# Reading mutations in a minibinder against a Vibrio adhesin

The target is an adhesin from Vibrio, or possibly one domain of it. Its site consists mostly of β-strands, bordered by loops.

Target sequence: MLFYREVTMKYALLVTALIGFPALSSTTLTISCAEYGSDRYTYGATVTDTLLTYNENHNGNVTKGTSKVISIEQKPNYLRFITEEKGYNSVSKNVYELKDKVLTMNTVSTQGGEVIFSGGGQMSNACVVF

Starting 93-residue minibinder: MNFNEIQNVLRKYLIPKTKLFPAGEGKYVARAKHKKKEYNIILELIDDETWRLTLSVKNEKGEEAEEEVDIPKDDKEAAIEVIEDFRERAEEL

The two are predicted to dock like this:
């Protein structure tokens, strides 16, 4: 029994350590999108494994906010993260994808379990992560 | 009325959660599916004082409705009226 418990603890620690090793990447990622288009669109954000904080600007019209991050994946020249906003009887999931400086966003919103909105598009083609 | 205010009017009166995306040259677009209908929204700043709003909707049968209206930037009530009227047409489609 003691040996079995020791092995189980080691495996549990290994699984935790593997999950915790992505914690080396639990650092804050910064997304910066330079001015894009004739409306001078800019986007700035920080992304962690739990939180998106963002600042959008359309020709001087600023929107700021936060959203819960529920998933993040980073590869060379690629970032994908998913945010979720919950209301009383609604959920919105937003998939952000940055590849080759192009940032896109796609949203699916449900209300009472029924999809009431899906849509998305390109936010900018002048984006970097650091 | 700025870009954010028009986006909020669209969210309130036509399609919740609508996000307009830059499409160059003072132009914004949204493509969305809502209540089993496909919507396209084009918002364009055609001069310093005028927004051009194009709204289209297609049902599952492929039947379509479209409206294009020029709205003064300082006339929020005109924007609301146009968008509400289109919503009613879309619901009958």

All structures and outcomes here are computed, and none is confirmed by experiment. Each trial mutates the working design, meaning the best binder so far, and is compared with it. Residues belong to the binder unless marked as the target's.

## Trial 1: alanine 32 to leucine, lysine 33 to glycine

Problem: Could these mutations weaken the interaction with the target?

Solution: Unlikely; predicted binding stays similar, and neither is kept. Leu32 rests against target Phe117, as alanine does. Position 33 hydrogen-bonds to target Ser118 backbone to backbone, which glycine can do without a side chain.

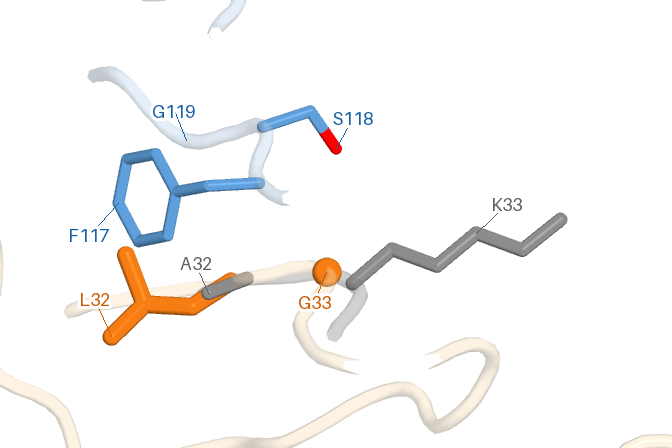
Alanine 32 to leucine and lysine 33 to glycine beside target Phe117, Ser118 and Gly119, with old side chains gray, new ones orange and target residues blue. Only one of the repeated predictions is pictured each time, with dashes for its possible hydrogen bonds; a bond that most other predictions lack is treated as absent in the text.

## Trial 2: phenylalanine 21 to glutamine

Problem: Suppose someone swaps in this glutamine. Is that an upgrade for binding?

Solution: No, a large predicted downgrade, so Phe21 stays. Its ring lies across target Met105, Gly120, Gly121, Gln122 and Met123, whereas the glutamine variant cannot be placed reliably on the target. Methionines and exposed glycine backbone probably suit a flat phenyl ring better than a polar amide.

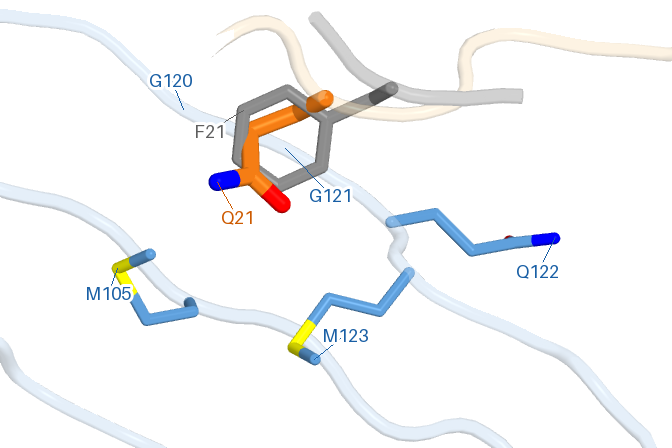
Phenylalanine 21 to glutamine, with target Met105 and Gly120 through Met123.

## Trial 3: glutamate 25 to lysine

Problem: What does this charge reversal do to affinity?

Solution: It leaves predicted affinity about the same and is not kept. Glu25 only grazes target Ser38, while Lys25 makes a backbone hydrogen bond with it. Charge seems to matter little at this loop position.

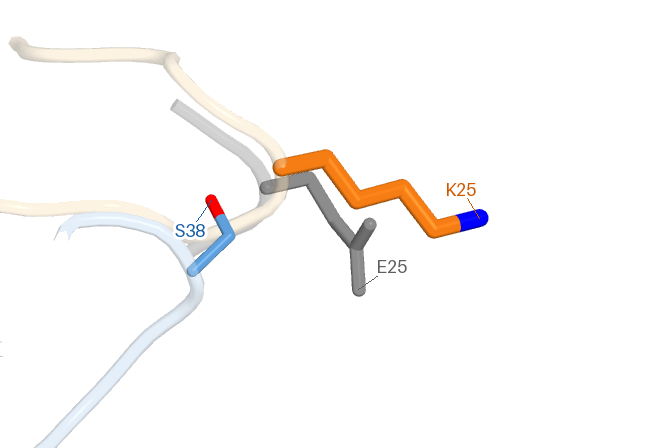
Glutamate 25 to lysine, with target Ser38.

## Trial 4: lysine 17 to glycine

Problem: How does removing this side chain affect the favorability of binding?

Solution: It is essentially unaffected in the prediction, and Lys17 stays. The loop's packing against target Phe117 dwindles to a light touch, and Pro22 and Tyr28 lose contact with target Tyr41 and His58, respectively. These contacts appear dispensable here.

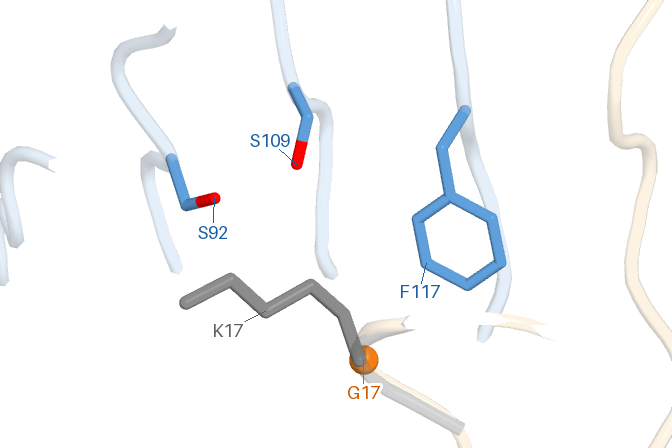
Lysine 17 to glycine, with target Ser92, Ser109 and Phe117.

## Trial 5: arginine 31 to asparagine

Problem: Is this variant a stronger binder than the working design?

Solution: No, it is predicted to be equivalent and is set aside. From the second strand, either residue merely brushes target Ser118, Gly119 and Gly120, so there is probably little to lose.

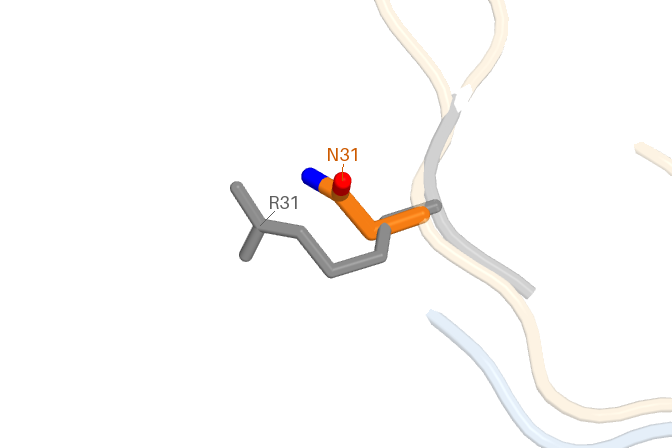
Arginine 31 to asparagine, with no target residue close enough to draw.

## Trial 6: phenylalanine 21 to tryptophan, glutamate 25 to aspartate

Problem: Could this pair weaken the interaction?

Solution: Yes, it is predicted to weaken it greatly, and both are dropped. Phe21's fit against the target's methionines and glycines gives way to an uncertain binding arrangement. Tryptophan's bulk is the likelier cause, since Glu25 hardly meets the target and tolerates lysine, but neither mutation is tested alone.

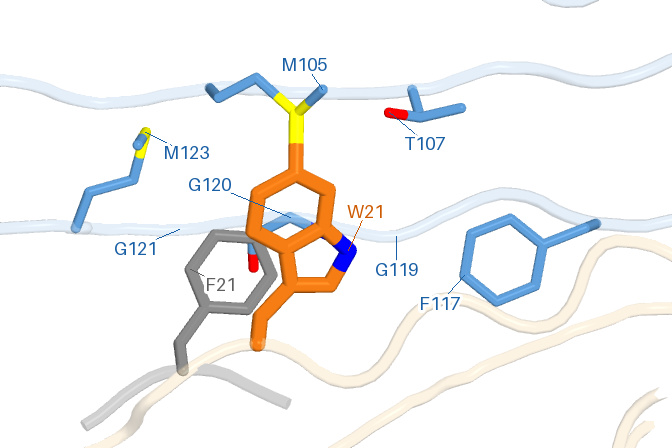
Phenylalanine 21 to tryptophan, with target residues including Met105, Gly120, Gly121 and Met123.

## Trial 7: isoleucine 15 to tyrosine

Problem: Suppose tyrosine takes this loop position. Is that an upgrade?

Solution: Yes, a predicted upgrade, and Tyr15 enters the working design. Both residues lean on target Phe117, but now His34 does too, and Lys35 gains a backbone-to-backbone hydrogen bond with target Ile116. Asn4 also bonds to the backbone of target Asn61, while Phe21, Pro22 and Tyr28 lose some packing. The benefit may come from how this particular design settles on the target, more than from the ring itself.

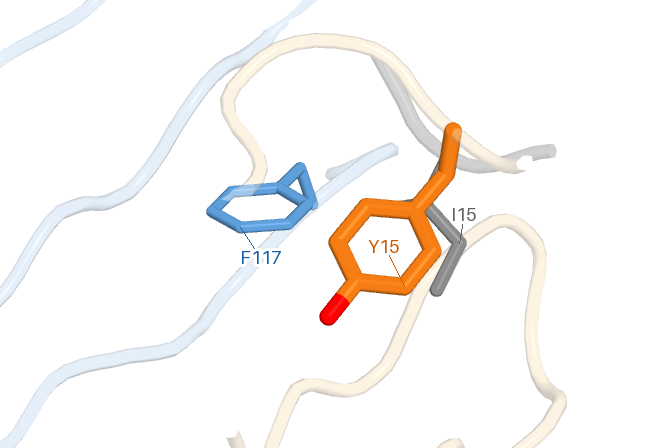
Isoleucine 15 to tyrosine, with target Phe117.

## Trial 8: glycine 26 to aspartate, histidine 34 to tyrosine

Problem: What do these mutations do to affinity?

Solution: They raise predicted affinity greatly, and both are carried forward. In its loop, Asp26 trades glycine's backbone hydrogen bond to target Ser38 for a salt bridge with target Arg40. On the second strand, Tyr34 keeps histidine's packing against target Phe117 but loses its hydrogen bond to the backbone of target Ile116. Charge pairing and a larger aromatic surface could each help; their shares cannot be separated.

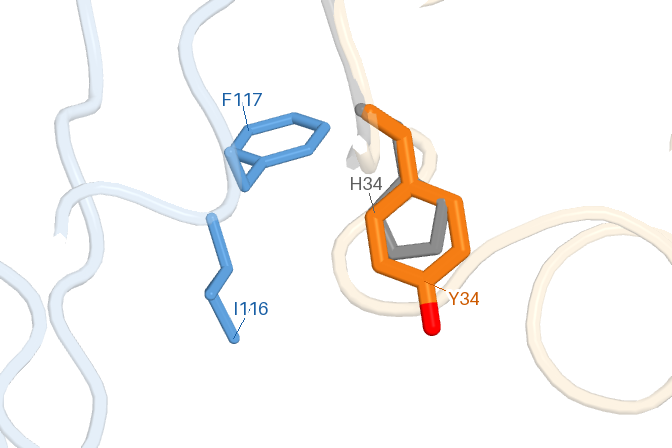
Histidine 34 to tyrosine, with target Ile116 and Phe117.

## Trial 9: phenylalanine 3 to threonine

Problem: How does this mutation in the first helix affect the favorability of binding?

Solution: It goes down in the prediction, so Phe3 stays. Its ring sits against target His58 and Asn61, whereas threonine hydrogen-bonds to target Asp39. Neighboring Asn2 and Asn4 lose hydrogen bonds to target Asn61 and Val62, respectively. The new polar contacts apparently cannot replace the helix's original hold.

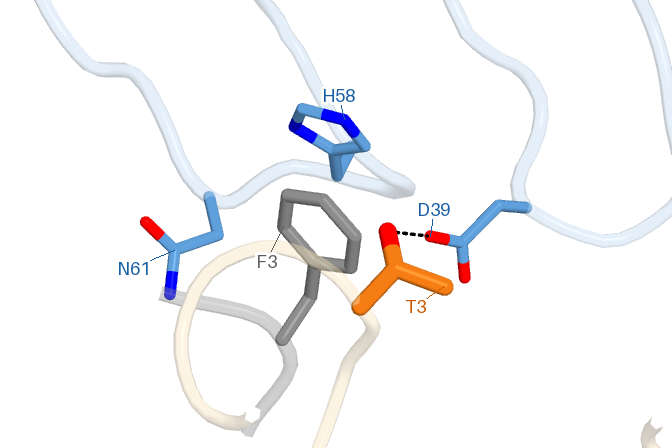
Phenylalanine 3 to threonine, with target Asp39, His58 and Asn61.

## Trial 10: asparagine 4 to glycine, leucine 10 to isoleucine

Problem: Does this variant bind more strongly than the working design?

Solution: No, it is predicted to be weaker and is dropped. Asn4 lies against target Asn61 and hydrogen-bonds to target Thr63 and the backbone of target Val62. Glycine scarcely reaches target Asn61, and Asn2 and Phe3 lose their contacts there. Position 10 has no lasting target contact either way, so the missing amide is the likelier cause, though isoleucine could also disturb the helix.

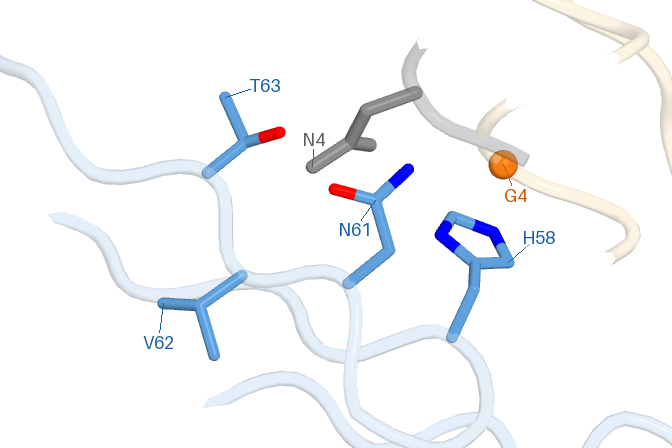
Asparagine 4 to glycine, with target His58, Asn61, Val62 and Thr63.

## Trial 11: lysine 17 to leucine

Problem: Could leucine here weaken the interaction?

Solution: Yes, predicted binding weakens, and Lys17 stays. Leucine gives up lysine's contact with target Phe117 and finds no stable substitute. Glycine nearly loses that contact without penalty in trial 4, so the branched, hydrophobic side chain may itself unsettle the loop.

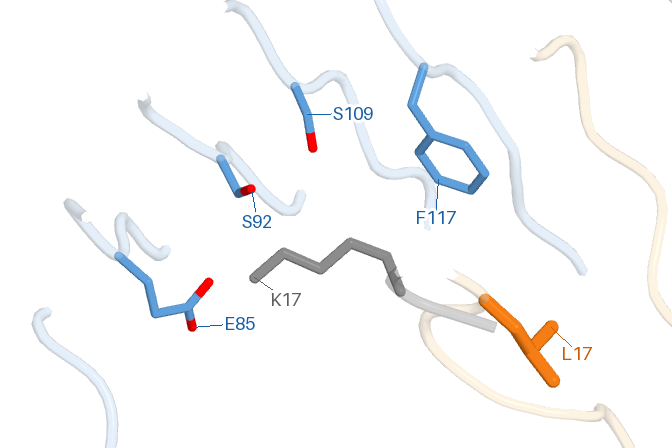
Lysine 17 to leucine, with target Glu85, Ser92, Ser109 and Phe117.

## Trial 12: lysine 17 to serine

Problem: Suppose serine goes in instead. Is that an upgrade?

Solution: No, the prediction is more of a wash, and serine is not kept. It packs against target Phe117 as lysine does, suggesting that neither length nor positive charge is required.

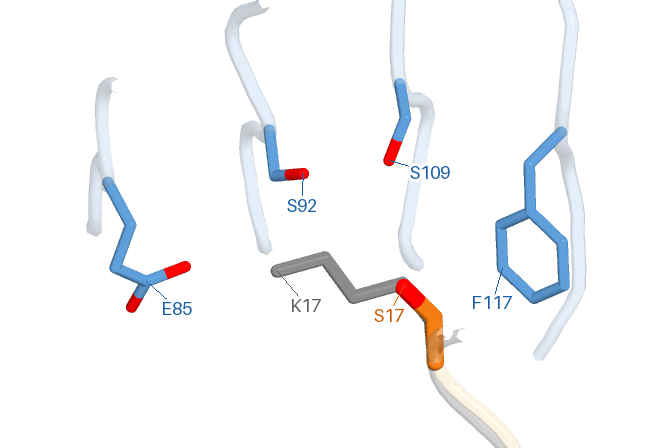
Lysine 17 to serine, with target Glu85, Ser92, Ser109 and Phe117.

## Trial 13: arginine 31 to asparagine

Problem: What does this mutation do to affinity in the current working design?

Solution: It leaves predicted affinity about level, so Arg31 remains. Both residues only skim target Gly119 and Gly120, as suits a position at the interface's margin.

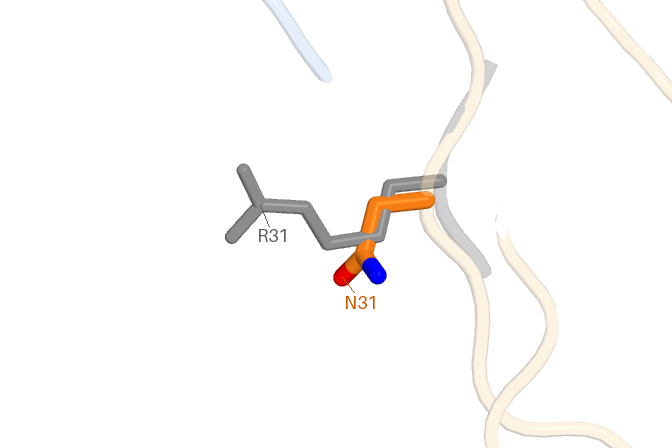
Arginine 31 to asparagine, with no target residue near enough to show.

## Trial 14: proline 22 to valine, alanine 32 to arginine

Problem: How does this pair affect the favorability of binding?

Solution: It falls sharply in the prediction, and neither is kept. Pro22, on the first strand, contacts target Tyr41, and Ala32 contacts target Phe117. The variant has no dependable bound structure to compare. Losing proline's rigidity or crowding a long, charged arginine against the target's ring could be responsible.

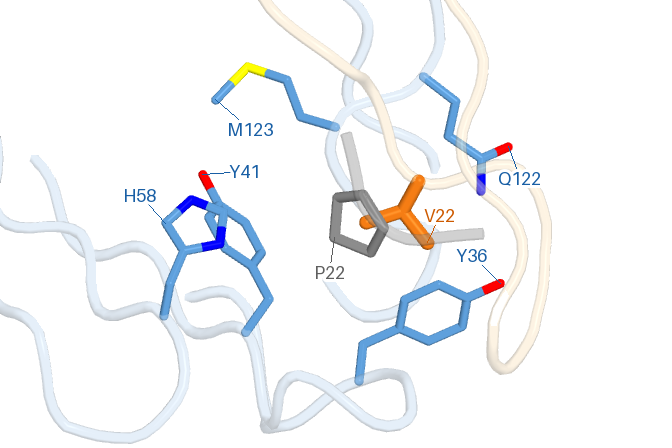
Proline 22 to valine, with target residues including Tyr36, Tyr41 and His58.

## Trial 15: lysine 17 to arginine, arginine 31 to aspartate

Problem: Is this variant a stronger binder than the working design?

Solution: No, it is predicted to be equivalent and is set aside. Arg17 retains the contact with target Phe117, adding a salt bridge to target Glu85 and a hydrogen bond to target Ser92. Position 31 remains marginal. The new polar bonds may only repay the cost of displacing water, or the mutations may offset each other.

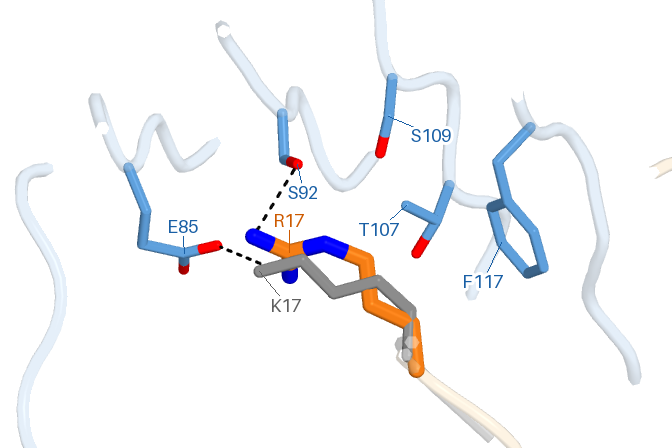
Lysine 17 to arginine, with target residues including Glu85, Ser92 and Phe117.

## Trial 16: leucine 45 to aspartate

Problem: Could this charge in the third strand weaken the interaction?

Solution: Unlikely; it is predicted to strengthen it, and Asp45 joins the working design. Leucine has no consistent target contact, and aspartate only just reaches target Asn59. So faint a contact does not explain the gain.

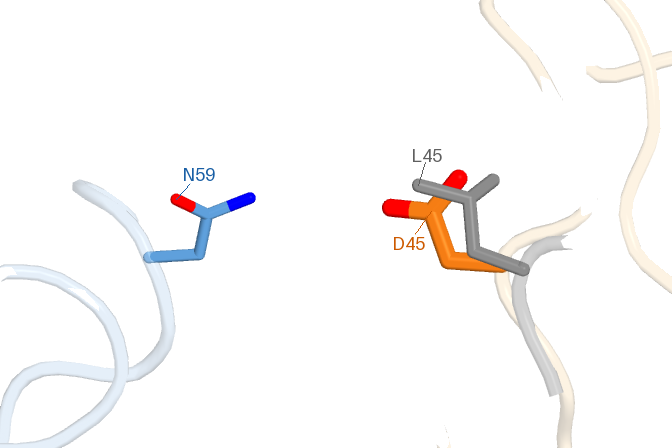
Leucine 45 to aspartate, with target Asn59.

## Trial 17: tyrosine 15 to isoleucine

Problem: Suppose isoleucine returns. Is that an upgrade?

Solution: No, predicted binding is much the same, and Tyr15 stays. Either residue rests on target Phe117, and with isoleucine, Lys19 gains contact with target Met123. Tyrosine's earlier advantage seems to depend on context, perhaps fading with the mutations adopted since.

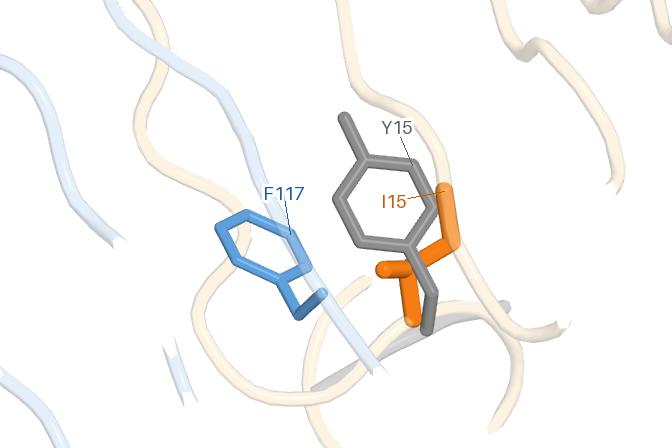
Tyrosine 15 to isoleucine, with target Phe117.

## Trial 18: proline 22 to histidine

Problem: What does histidine here do to affinity?

Solution: It leaves predicted affinity roughly unchanged, and Pro22 remains. Proline contacts target Tyr41 and His58, while histidine lies against target Tyr36 and Tyr41. Either ring seems to suit this aromatic patch, so losing proline is unlikely to be the whole explanation for trial 14.

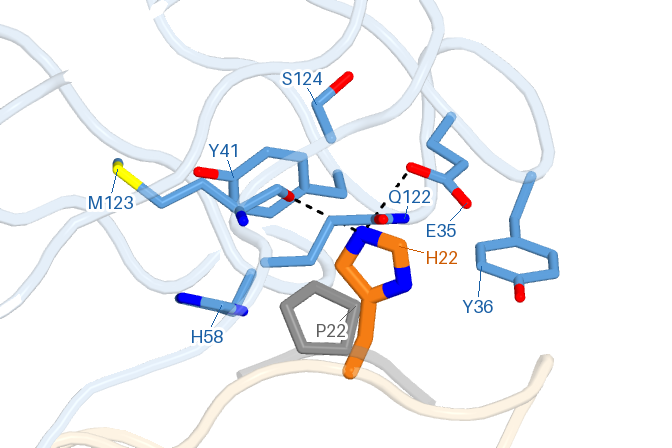
Proline 22 to histidine, with target residues including Tyr36, Tyr41 and His58.

## Trial 19: lysine 17 to leucine

Problem: With Asp45 present, how does this mutation affect the favorability of binding?

Solution: It drops steeply in the prediction, so Lys17 stays. Leucine again loses hold of target Phe117. Pro16 now meets that ring, Thr18 contacts target Met105 and Thr107, and the salt bridge from Asp26 to target Arg40 disappears. This suggests that leucine rearranges the loop, with effects across the interface.

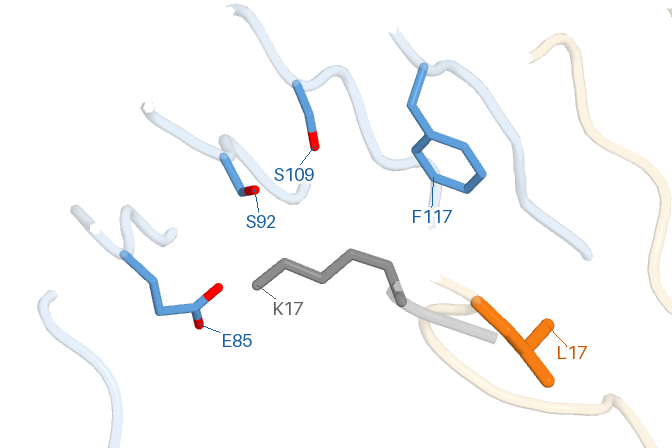
Lysine 17 to leucine, with target Glu85, Ser92, Ser109 and Phe117.

## The resulting design

The best design overall comes from trial 16 and combines isoleucine 15 to tyrosine, glycine 26 to aspartate, histidine 34 to tyrosine and leucine 45 to aspartate. It is predicted to bind far better than the start, with a confidently modelled interface.

Final sequence: MNFNEIQNVLRKYLYPKTKLFPAGEDKYVARAKYKKKEYNIILEDIDDETWRLTLSVKNEKGEEAEEEVDIPKDDKEAAIEVIEDFRERAEEL

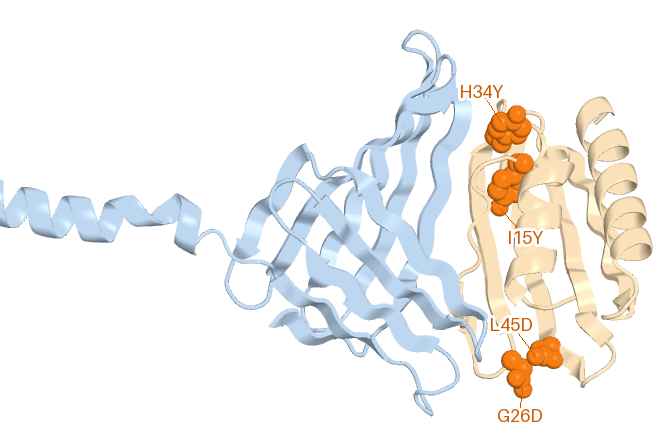
The final complex, with the target pale blue, the binder pale orange and side chains that differ from the start as orange spheres.

## What this target wants from a binder

The predictions favor phenylalanine at position 21, lying over the target's glycines and methionines. In the first helix, they favor aromatic Phe3 against target His58 and Asn61, flanked by the hydrogen-bonding amides of Asn2 and Asn4.

Positions 15, 17, 32 and 34 gather around target Phe117, while the backbones of 33 and 35 pair with target Ser118 and Ile116. Tyr34 is favored jointly with Asp26, which faces target Arg40. Tyrosine or isoleucine serves at 15 in the final design, and Asp45 helps for reasons the contacts leave unclear. Positions 25 and 31 appear tolerant, and 17 accepts lysine, arginine, serine or glycine.

The predictions disfavor glutamine at 21, threonine at 3 and leucine at 17. They also count against three pairs whose members are untested alone: Trp21 with Asp25, Gly4 with Ile10, and Val22 with Arg32.